Notes on a 91-residue minibinder against Timema aspartate transaminase

A tyrosine in an exposed loop is the most distinctive feature of this site: it offers a flat aromatic ring for packing and a hydroxyl for hydrogen bonding. It belongs to aspartate transaminase from Timema, a stick insect; the sequence used here may be only one domain of the protein. The binder is a small helical protein that covers the loop and its surroundings. All structures and rankings below are computed; no assay has tested any of them.

Target sequence: MAKRIIDVRQRFRAALEEINTPGSWEHITSQTGMFSLTGLSHDQVRYLKEKHHVYLLSSGRYNMCALNDSNIHYVASAVKDAFLSVRAEGGCIQNGAN
Starting binder, the first parent sequence: MNYVLDFFRELGITMEKFESVLEKHFDKYWDKAPNQNELNMLFAFLAEAYELAQNPSEEALEFYEDFAEEMENLSPEMKEIQEEVLEALAQ

The tyrosine is the target's Tyr55. Around it lie the greasy residues Met34, Phe35, Leu56 and Leu57, the polar Ser58 and Ser59, and a set of positive charges: Arg4, Arg46, Lys49 and Arg61. In the starting model, three binder helices meet this surface. Helix 2 lies near Met34, Cys65 and Ala66, helix 3 follows the loop from Tyr55 to Ser59, and helix 4 sits over His42, Arg46 and Lys49. Each trial below changes the parent sequence, which is replaced only when a variant ranks higher.

Trial 1 combines tryptophan 30 to tyrosine with alanine 44 to serine. In the parent sequence, binder Trp30 on helix 2 rests against target Ala66, and Ala44 on helix 3 sits against Tyr55. The variant ranks about level with the parent sequence, which is kept. Tyr30 now lies against Met1 and Arg4, while Ser44 makes only light contact with Tyr55, Leu57 and Asn63. Elsewhere, binder Asn40 gains a hydrogen bond to Asn63 and Glu70 gains one to Tyr55, but Glu48 loses its packing against Ser58. Gains and losses may simply offset each other.

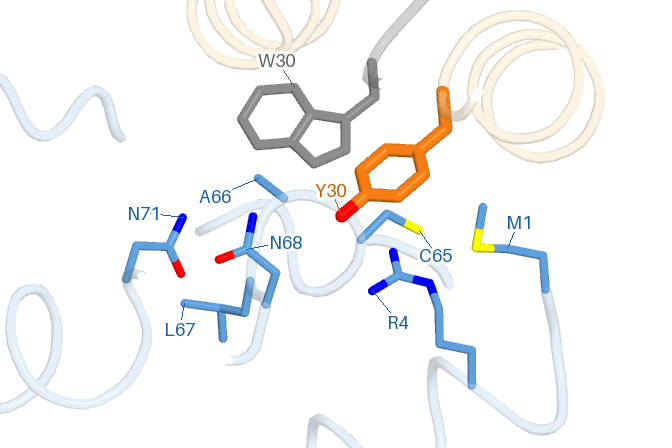
Tryptophan 30 to tyrosine beside target Met1, Arg4 and Ala66, with the old side chain in gray, the new one in orange and the target's residues in blue. These views use one predicted model apiece and draw its polar contacts as dashes; the discussion ignores those that don't recur across predictions.

Trial 2 pairs glutamate 19 to aspartate with glutamate 48 to serine. Glu19, on helix 2, lies along Phe35. Glu48, on helix 3, uses its side chain to hydrogen-bond both Ser58 itself and that residue's backbone, and it also packs there. The pair is predicted to impair binding severely, so the parent sequence stands. The model gives no trustworthy placement for either new residue. Both side chains are shorter, and serine also lacks glutamate's charge, so a weakened hold on Ser58 is a reasonable inference, though the two changes are not separated.

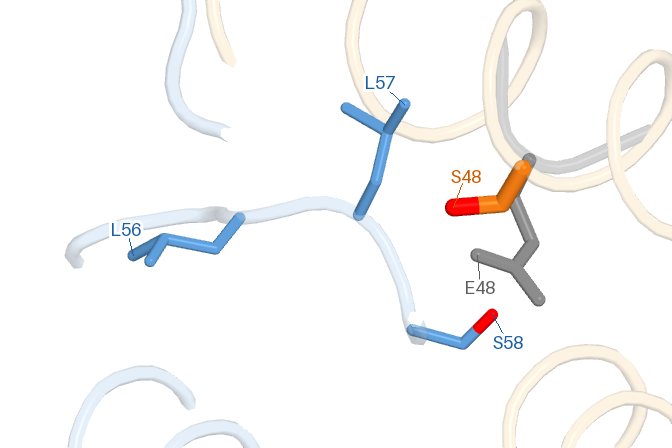
Glutamate 48 to serine, near target Leu56, Leu57 and Ser58.

Trial 3 brings together glutamate 59 to lysine and phenylalanine 67 to methionine, both on helix 4. Glu59 rests against His42, and Phe67 against Tyr55. This variant outperforms the parent sequence in silico and replaces it. Lys59 keeps the contact with His42, whereas Met67 meets only the edge of Lys49. Unchanged Phe63 now also reaches Arg46 and Lys49. That broader contact may account for the gain, but the modelled contacts cannot say which substitution matters more.

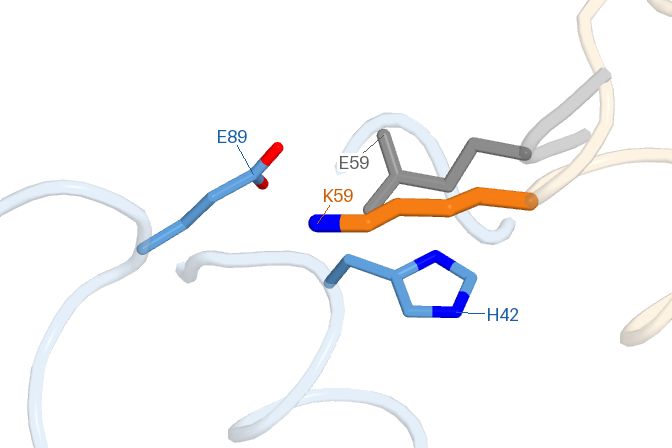
Glutamate 59 to lysine, with target His42 and Glu89.

Trial 4 makes three substitutions: glutamate 23 to isoleucine, aspartate 27 to lysine and alanine 60 to arginine. Glu23, on helix 2, has slight contact with Met1, Ile5 and Met34; Asp27, one turn on, lies against Met1; Ala60, on helix 4, brushes Ser58. Predicted affinity falls, and the parent sequence is retained. Ile23 settles against Met34, while Lys27 and Arg60 touch the same residues as before. With the contacts so little changed, the likeliest cost is charge: lysine 27 adds a positive group to a neighborhood that already holds Arg4.

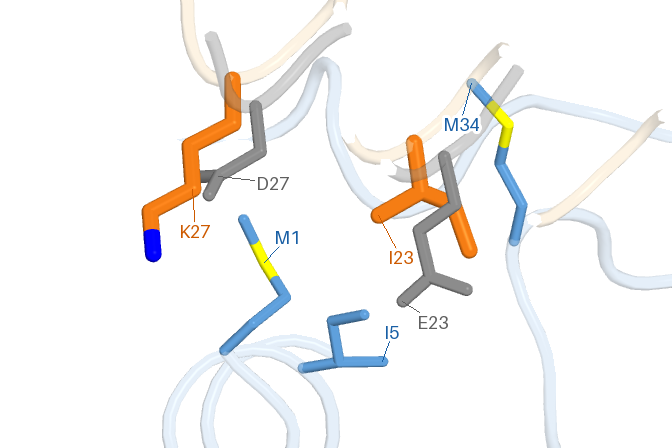
Glutamate 23 to isoleucine and aspartate 27 to lysine, near target Met1, Ile5 and Met34.

Trial 5 joins phenylalanine 63 to valine with glutamate 70 to methionine. Phe63 is a hub of helix 4, touching His42, Val45, Arg46, Lys49 and Ser58. Glu70, further along the helix, forms a salt bridge with Lys49. The variant ranks far lower, and the parent sequence remains. Neither new side chain can be placed with confidence. Valine is much smaller than phenylalanine and methionine cannot form a salt bridge, so either loss could contribute.

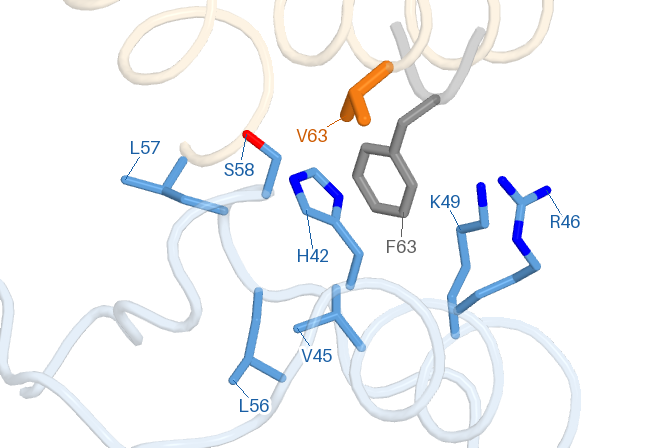
Phenylalanine 63 to valine, amid target His42, Val45, Arg46, Lys49 and Ser58.

Trial 6 changes two helix 3 positions, alanine 47 to leucine and glutamate 51 to histidine. Ala47 fits against Phe35 and Leu57. Glu51 packs along Leu57, hydrogen-bonds Ser59 and forms a salt bridge with Arg61. The double change is expected to hurt binding badly, and the parent sequence is unchanged. The interface is no longer modelled reliably, so no new contacts can be read. Leucine may be too bulky where alanine fits, and histidine is a poor replacement for a full negative charge facing arginine; the trial cannot weigh one against the other.

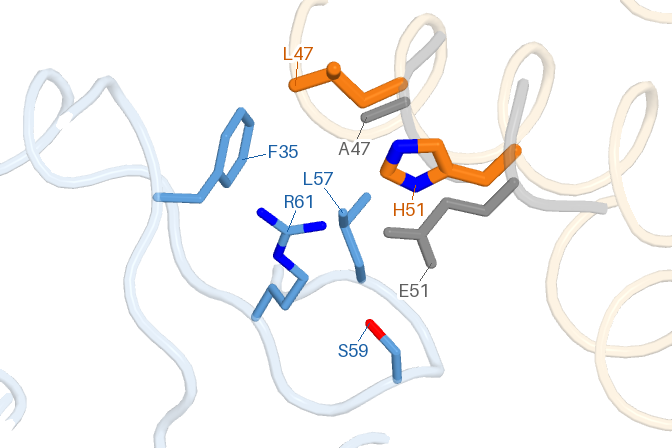
Alanine 47 to leucine and glutamate 51 to histidine, near target Phe35, Leu57, Ser59 and Arg61.

Trial 7 combines lysine 59 to tyrosine with glutamate 83 to methionine. Lys59 lies against His42, while Glu83, on helix 5, has no lasting contact with the target. In silico the result is a near tie, and the parent sequence is kept. Tyr59 touches Ser58 as well as His42. Binder Glu23 now packs against Ile5 and Cys65, and Asp27 forms a salt bridge with Arg4, yet Phe63 loses His42 and Lys49. The new aromatic contact seems to be paid for by weaker packing at Phe63.

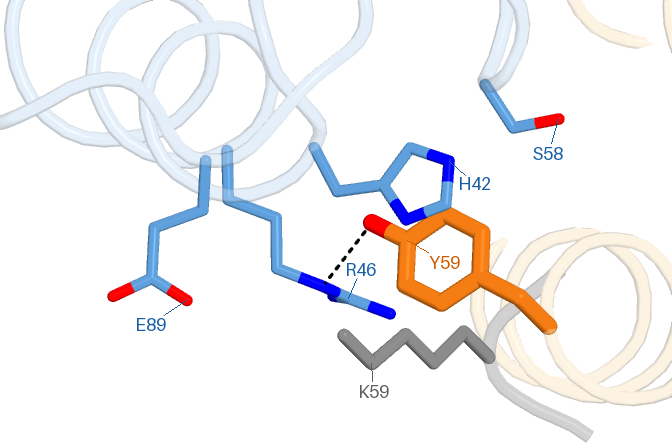
Lysine 59 to tyrosine, with target His42, Arg46, Ser58 and Glu89.

Trial 8 pairs glutamate 48 to arginine with aspartate 66 to glutamate. Glu48 still holds Ser58 through side-chain hydrogen bonds and packing, and Asp66, on helix 4, forms a salt bridge with Arg46. Predicted affinity falls steeply, leaving the parent sequence in place. No dependable placement emerges for either residue. Since glutamate 66 keeps the negative charge, the reversal of charge at position 48 is the more obvious suspect, but that remains an inference.

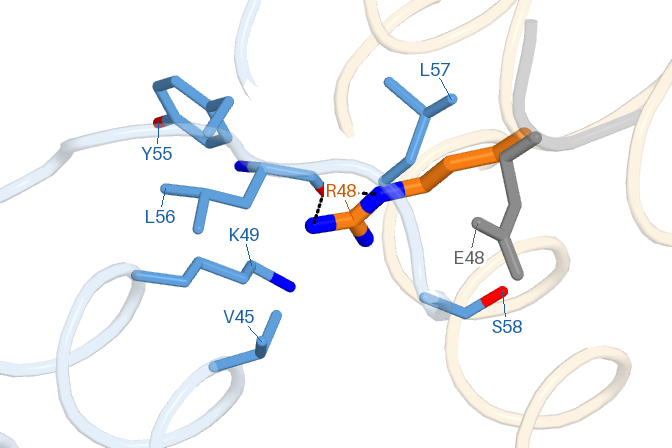
Glutamate 48 to arginine, near target Lys49, Tyr55, Leu57 and Ser58.

Trial 9 sets methionine 15 to glutamine alongside phenylalanine 63 to leucine. Met15, on helix 2, only skims Arg61; Phe63 spans His42, Val45, Arg46, Lys49 and Ser58. The variant underperforms in silico, and the parent sequence continues. Gln15 has the same slight contact as before, but Leu63 keeps only Ser58. Lys59 gains a hydrogen bond from its own backbone to His42, which evidently does not make up the difference. The lost breadth of an aromatic ring at position 63 is the simplest explanation.

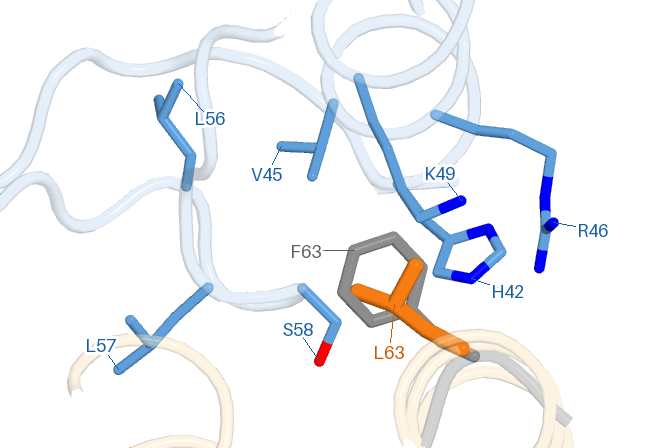
Phenylalanine 63 to leucine, amid target His42, Val45, Arg46, Lys49 and Ser58.

Trial 10 carries three substitutions: glutamate 23 to methionine, alanine 44 to threonine and phenylalanine 63 to tryptophan. Glu23 makes slight contact with Met1, Ile5 and Met34, Ala44 rests on Tyr55, and Phe63 covers the same five residues as before. The combination is predicted to improve binding and becomes the parent sequence. Met23 packs against Met34 and Cys65; Thr44 reaches Leu56 and Leu57 as well as Tyr55; Trp63 keeps all five contacts and its side chain hydrogen-bonds the backbone of Leu56. Binder Asn37 and Asn40 also gain hydrogen bonds, to the backbone of His53 and to Asn63, while Glu51 loses its bond to Ser59. Wider nonpolar contact fits the gain, although credit cannot be divided among the three.

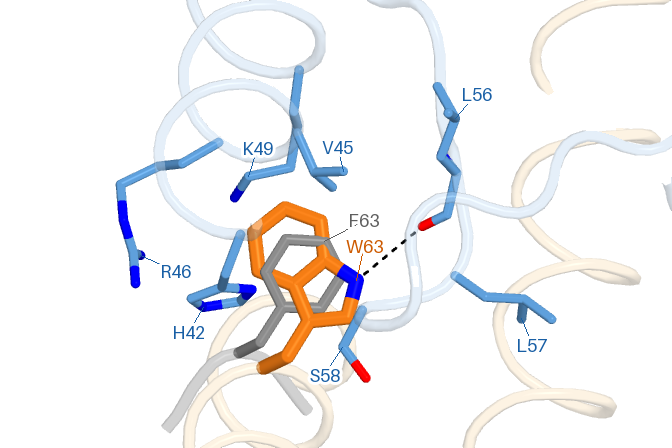
Phenylalanine 63 to tryptophan, amid target His42, Val45, Arg46, Lys49, Leu56 and Ser58.

Trial 11 places histidine 25 to glutamine with aspartate 27 to phenylalanine, both on helix 2. His25 has no steady contact with the target, and Asp27 lies against Met1. The variant ranks higher and is the new parent sequence. Phe27 packs against Ile5 and Cys65, and neighboring Met23 adds Gly33; Gln25 still touches nothing steadily, and Ala47 loses Leu57. A large nonpolar ring suits the greasy surface at Ile5 and Cys65, which probably helps, though glutamine 25 is not tested apart from it.

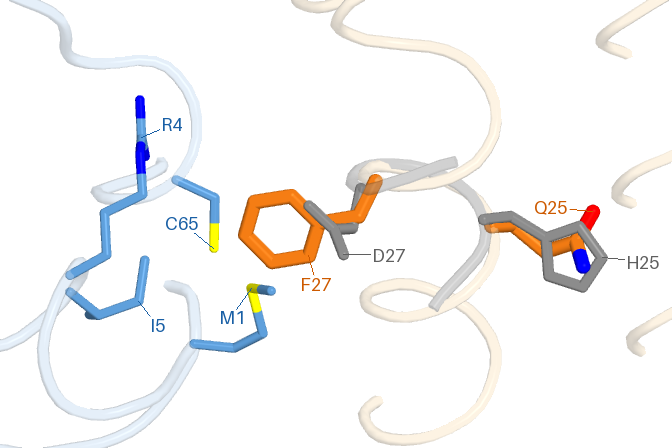
Histidine 25 to glutamine and aspartate 27 to phenylalanine, near target Met1, Arg4, Ile5 and Cys65.

Trial 12 combines tryptophan 30 to glutamate with alanine 47 to glycine. Trp30 sits against Ala66, and Ala47 against Phe35. The pair is expected to hurt binding, so the parent sequence holds. Glu30 does form a salt bridge with Arg4, and Thr44 gains a side-chain hydrogen bond to the backbone of Tyr55. However, Gly47 has only faint contact with Phe35 and Leu57, Asn37 loses its hydrogen bond to His53, and Asn40 loses both Asn63 and Ala66. One new charge pair apparently does not repay the lost polar and nonpolar contacts.

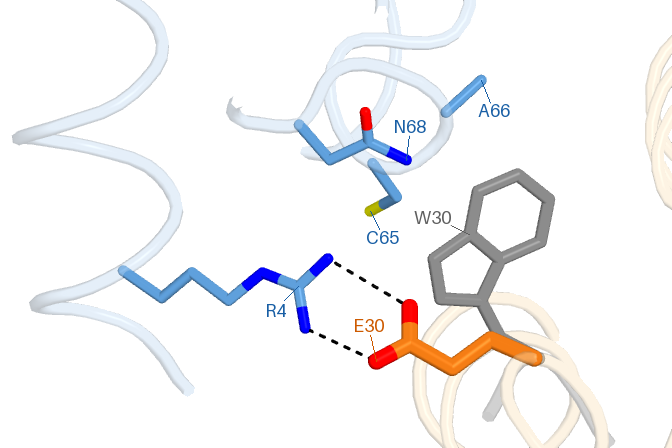
Tryptophan 30 to glutamate, near target Arg4, Cys65, Ala66 and Asn68.

Trial 13 joins methionine 23 to glutamine with asparagine 37 to leucine. Met23 packs against Gly33, Met34 and Cys65. Asn37, at the start of the helix 3 contacts, rests on Tyr55 and hydrogen-bonds the backbone of His53 through its side chain. In the rankings this variant drops below the parent sequence, which stays. Gln23 touches Ile5 and Cys65 instead, and Leu37 packs against His53 without the hydrogen bond. Polarity has been exchanged in the unhelpful direction at both places, a plausible cause that leaves their shares unknown.

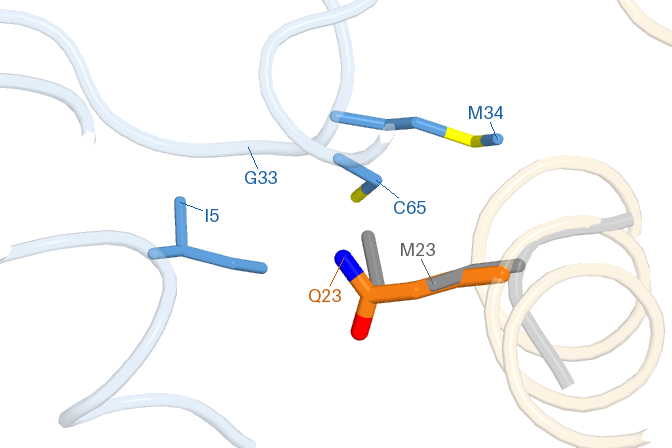
Methionine 23 to glutamine, near target Ile5, Gly33, Met34 and Cys65.

Trial 14 pairs phenylalanine 26 to asparagine with tryptophan 63 to serine. Phe26, on helix 2, packs into Met34, Cys65 and Ala66; Trp63 holds its five neighbors and the backbone of Leu56. Predicted affinity falls by a large margin, and the parent sequence is kept. Asn26 retains Met34 and Cys65, but Ser63 has just a trace of contact with Ser58. New contacts from Trp30, Ala47 and Glu48 do not rescue the variant. The near-empty space left by tryptophan 63 is the clearest loss, though asparagine 26 may add to it.

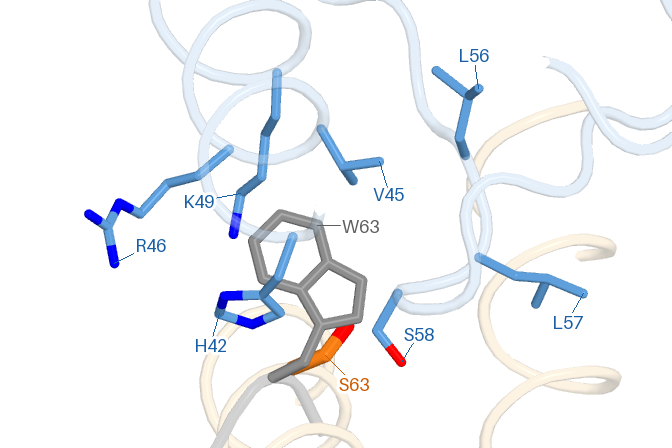
Tryptophan 63 to serine, amid target His42, Val45, Arg46, Lys49, Leu56 and Ser58.

Trial 15 makes three substitutions: threonine 44 to aspartate, glutamate 48 to proline and aspartate 66 to lysine. Thr44 packs against Tyr55, Leu56 and Leu57, Glu48 holds Ser58, and Asp66 now has only marginal contact with Arg46. The variant ranks far below the parent sequence, which remains. No new residue has a reliable placement. Proline's side chain cannot hydrogen-bond Ser58, and proline also tends to disrupt helices, so position 48 is a likely contributor among three unseparated changes.

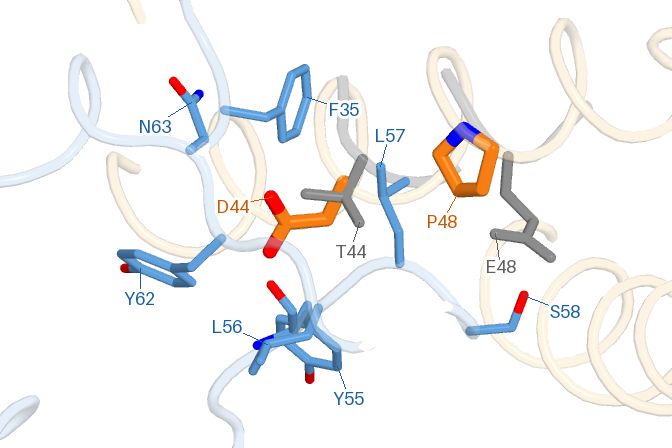
Threonine 44 to aspartate and glutamate 48 to proline, laid onto the earlier design's pose near target Tyr55, Leu56, Leu57 and Ser58.

Trial 16 sets tryptophan 30 to arginine beside alanine 60 to asparagine. Trp30 packs against Ala66, and Ala60 has a slight contact with Ser58. Binding is predicted to suffer greatly, and the parent sequence stays. Arg30 comes close to Arg4, a meeting of like charges. Asn60 gains a hydrogen bond to Ser58 and Asn40 one to the backbone of Tyr55, but Glu48 loses its packing on Ser58, Trp63 its bond to Leu56 and Met67 its contact with Tyr55. Charge repulsion at position 30 is a sensible partial explanation.

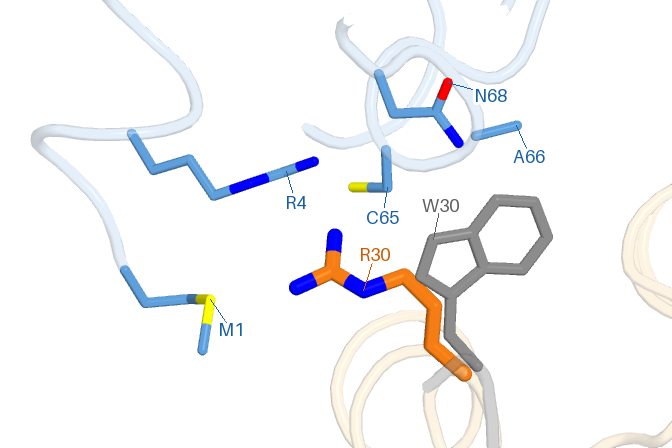
Tryptophan 30 to arginine, near target Met1, Arg4, Ala66 and Asn68.

Trial 17 combines threonine 44 to tryptophan with lysine 59 to threonine. Thr44 packs against Tyr55, Leu56 and Leu57, and Lys59 against His42. The variant ranks much lower, so the parent sequence is not replaced. Trp44 actually adds Lys49 and a side-chain hydrogen bond to the backbone of Leu56, and Thr59 still touches His42. Yet Met23 loses Gly33, Trp30 loses Ala66 and Asn37 loses the backbone of His53. Perhaps the much larger side chain at position 44 disturbs the fit elsewhere, but the contacts alone do not settle the matter.

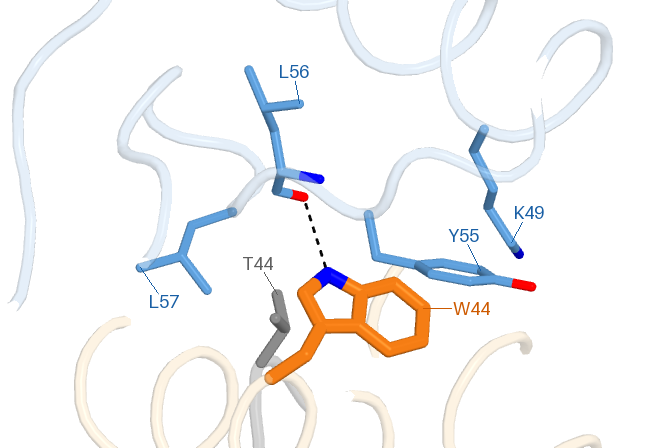
Threonine 44 to tryptophan, near target Lys49, Tyr55, Leu56 and Leu57.

The best design overall is therefore the variant from trial 11. It carries seven substitutions relative to the start: methionine 23, glutamine 25, phenylalanine 27, threonine 44, lysine 59, tryptophan 63 and methionine 67. It ranks far higher than the starting binder, with a confidently modelled interface.

Final binder: MNYVLDFFRELGITMEKFESVLMKQFFKYWDKAPNQNELNMLFTFLAEAYELAQNPSEKALEWYEDMAEEMENLSPEMKEIQEEVLEALAQ

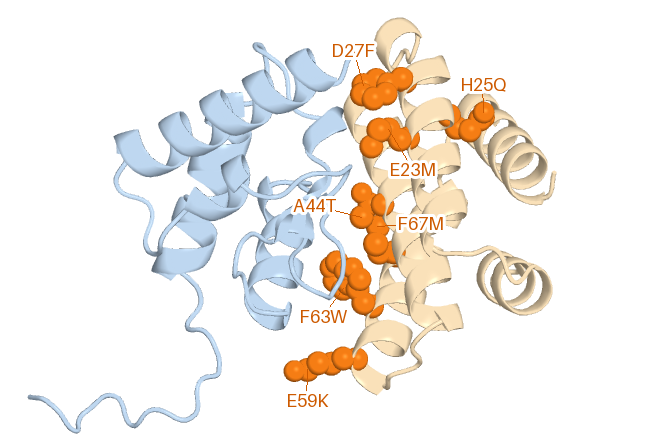
The whole final complex, with the target in pale blue, the binder in pale orange and the side chains that differ from the start as orange spheres.

Taken together, the predictions favor a binder with a broad aromatic residue at position 63, over His42, Val45, Arg46, Lys49 and Ser58. Tryptophan appears in a winning combination, while valine, leucine and serine all appear in losing ones. On helix 2, nonpolar side chains suit positions 23 and 27, facing Met34, Cys65 and Ile5: methionine 23 and phenylalanine 27 occur in improved variants, whereas glutamine 23 and lysine 27 occur in weaker ones. Isoleucine 23 also sits in a losing set, so greasiness alone may not be enough. Position 30 tolerates tryptophan or tyrosine better than a charge, with arginine near Arg4 looking especially unfavorable.

On helix 3, the predictions favor keeping glutamate 48 at Ser58, since serine, arginine and proline all accompany large losses, and glutamate 51 opposite Arg61. Position 47 seems to want alanine, neither larger nor smaller, and position 44 a modest side chain such as threonine rather than aspartate or tryptophan. Asparagine 37 is worth keeping for the backbone of His53. On helix 4, lysine 59 and glutamate 70 are sensible choices beside His42 and Lys49. Most of these changes were made in company, so each preference is a lead to test singly, not a settled rule.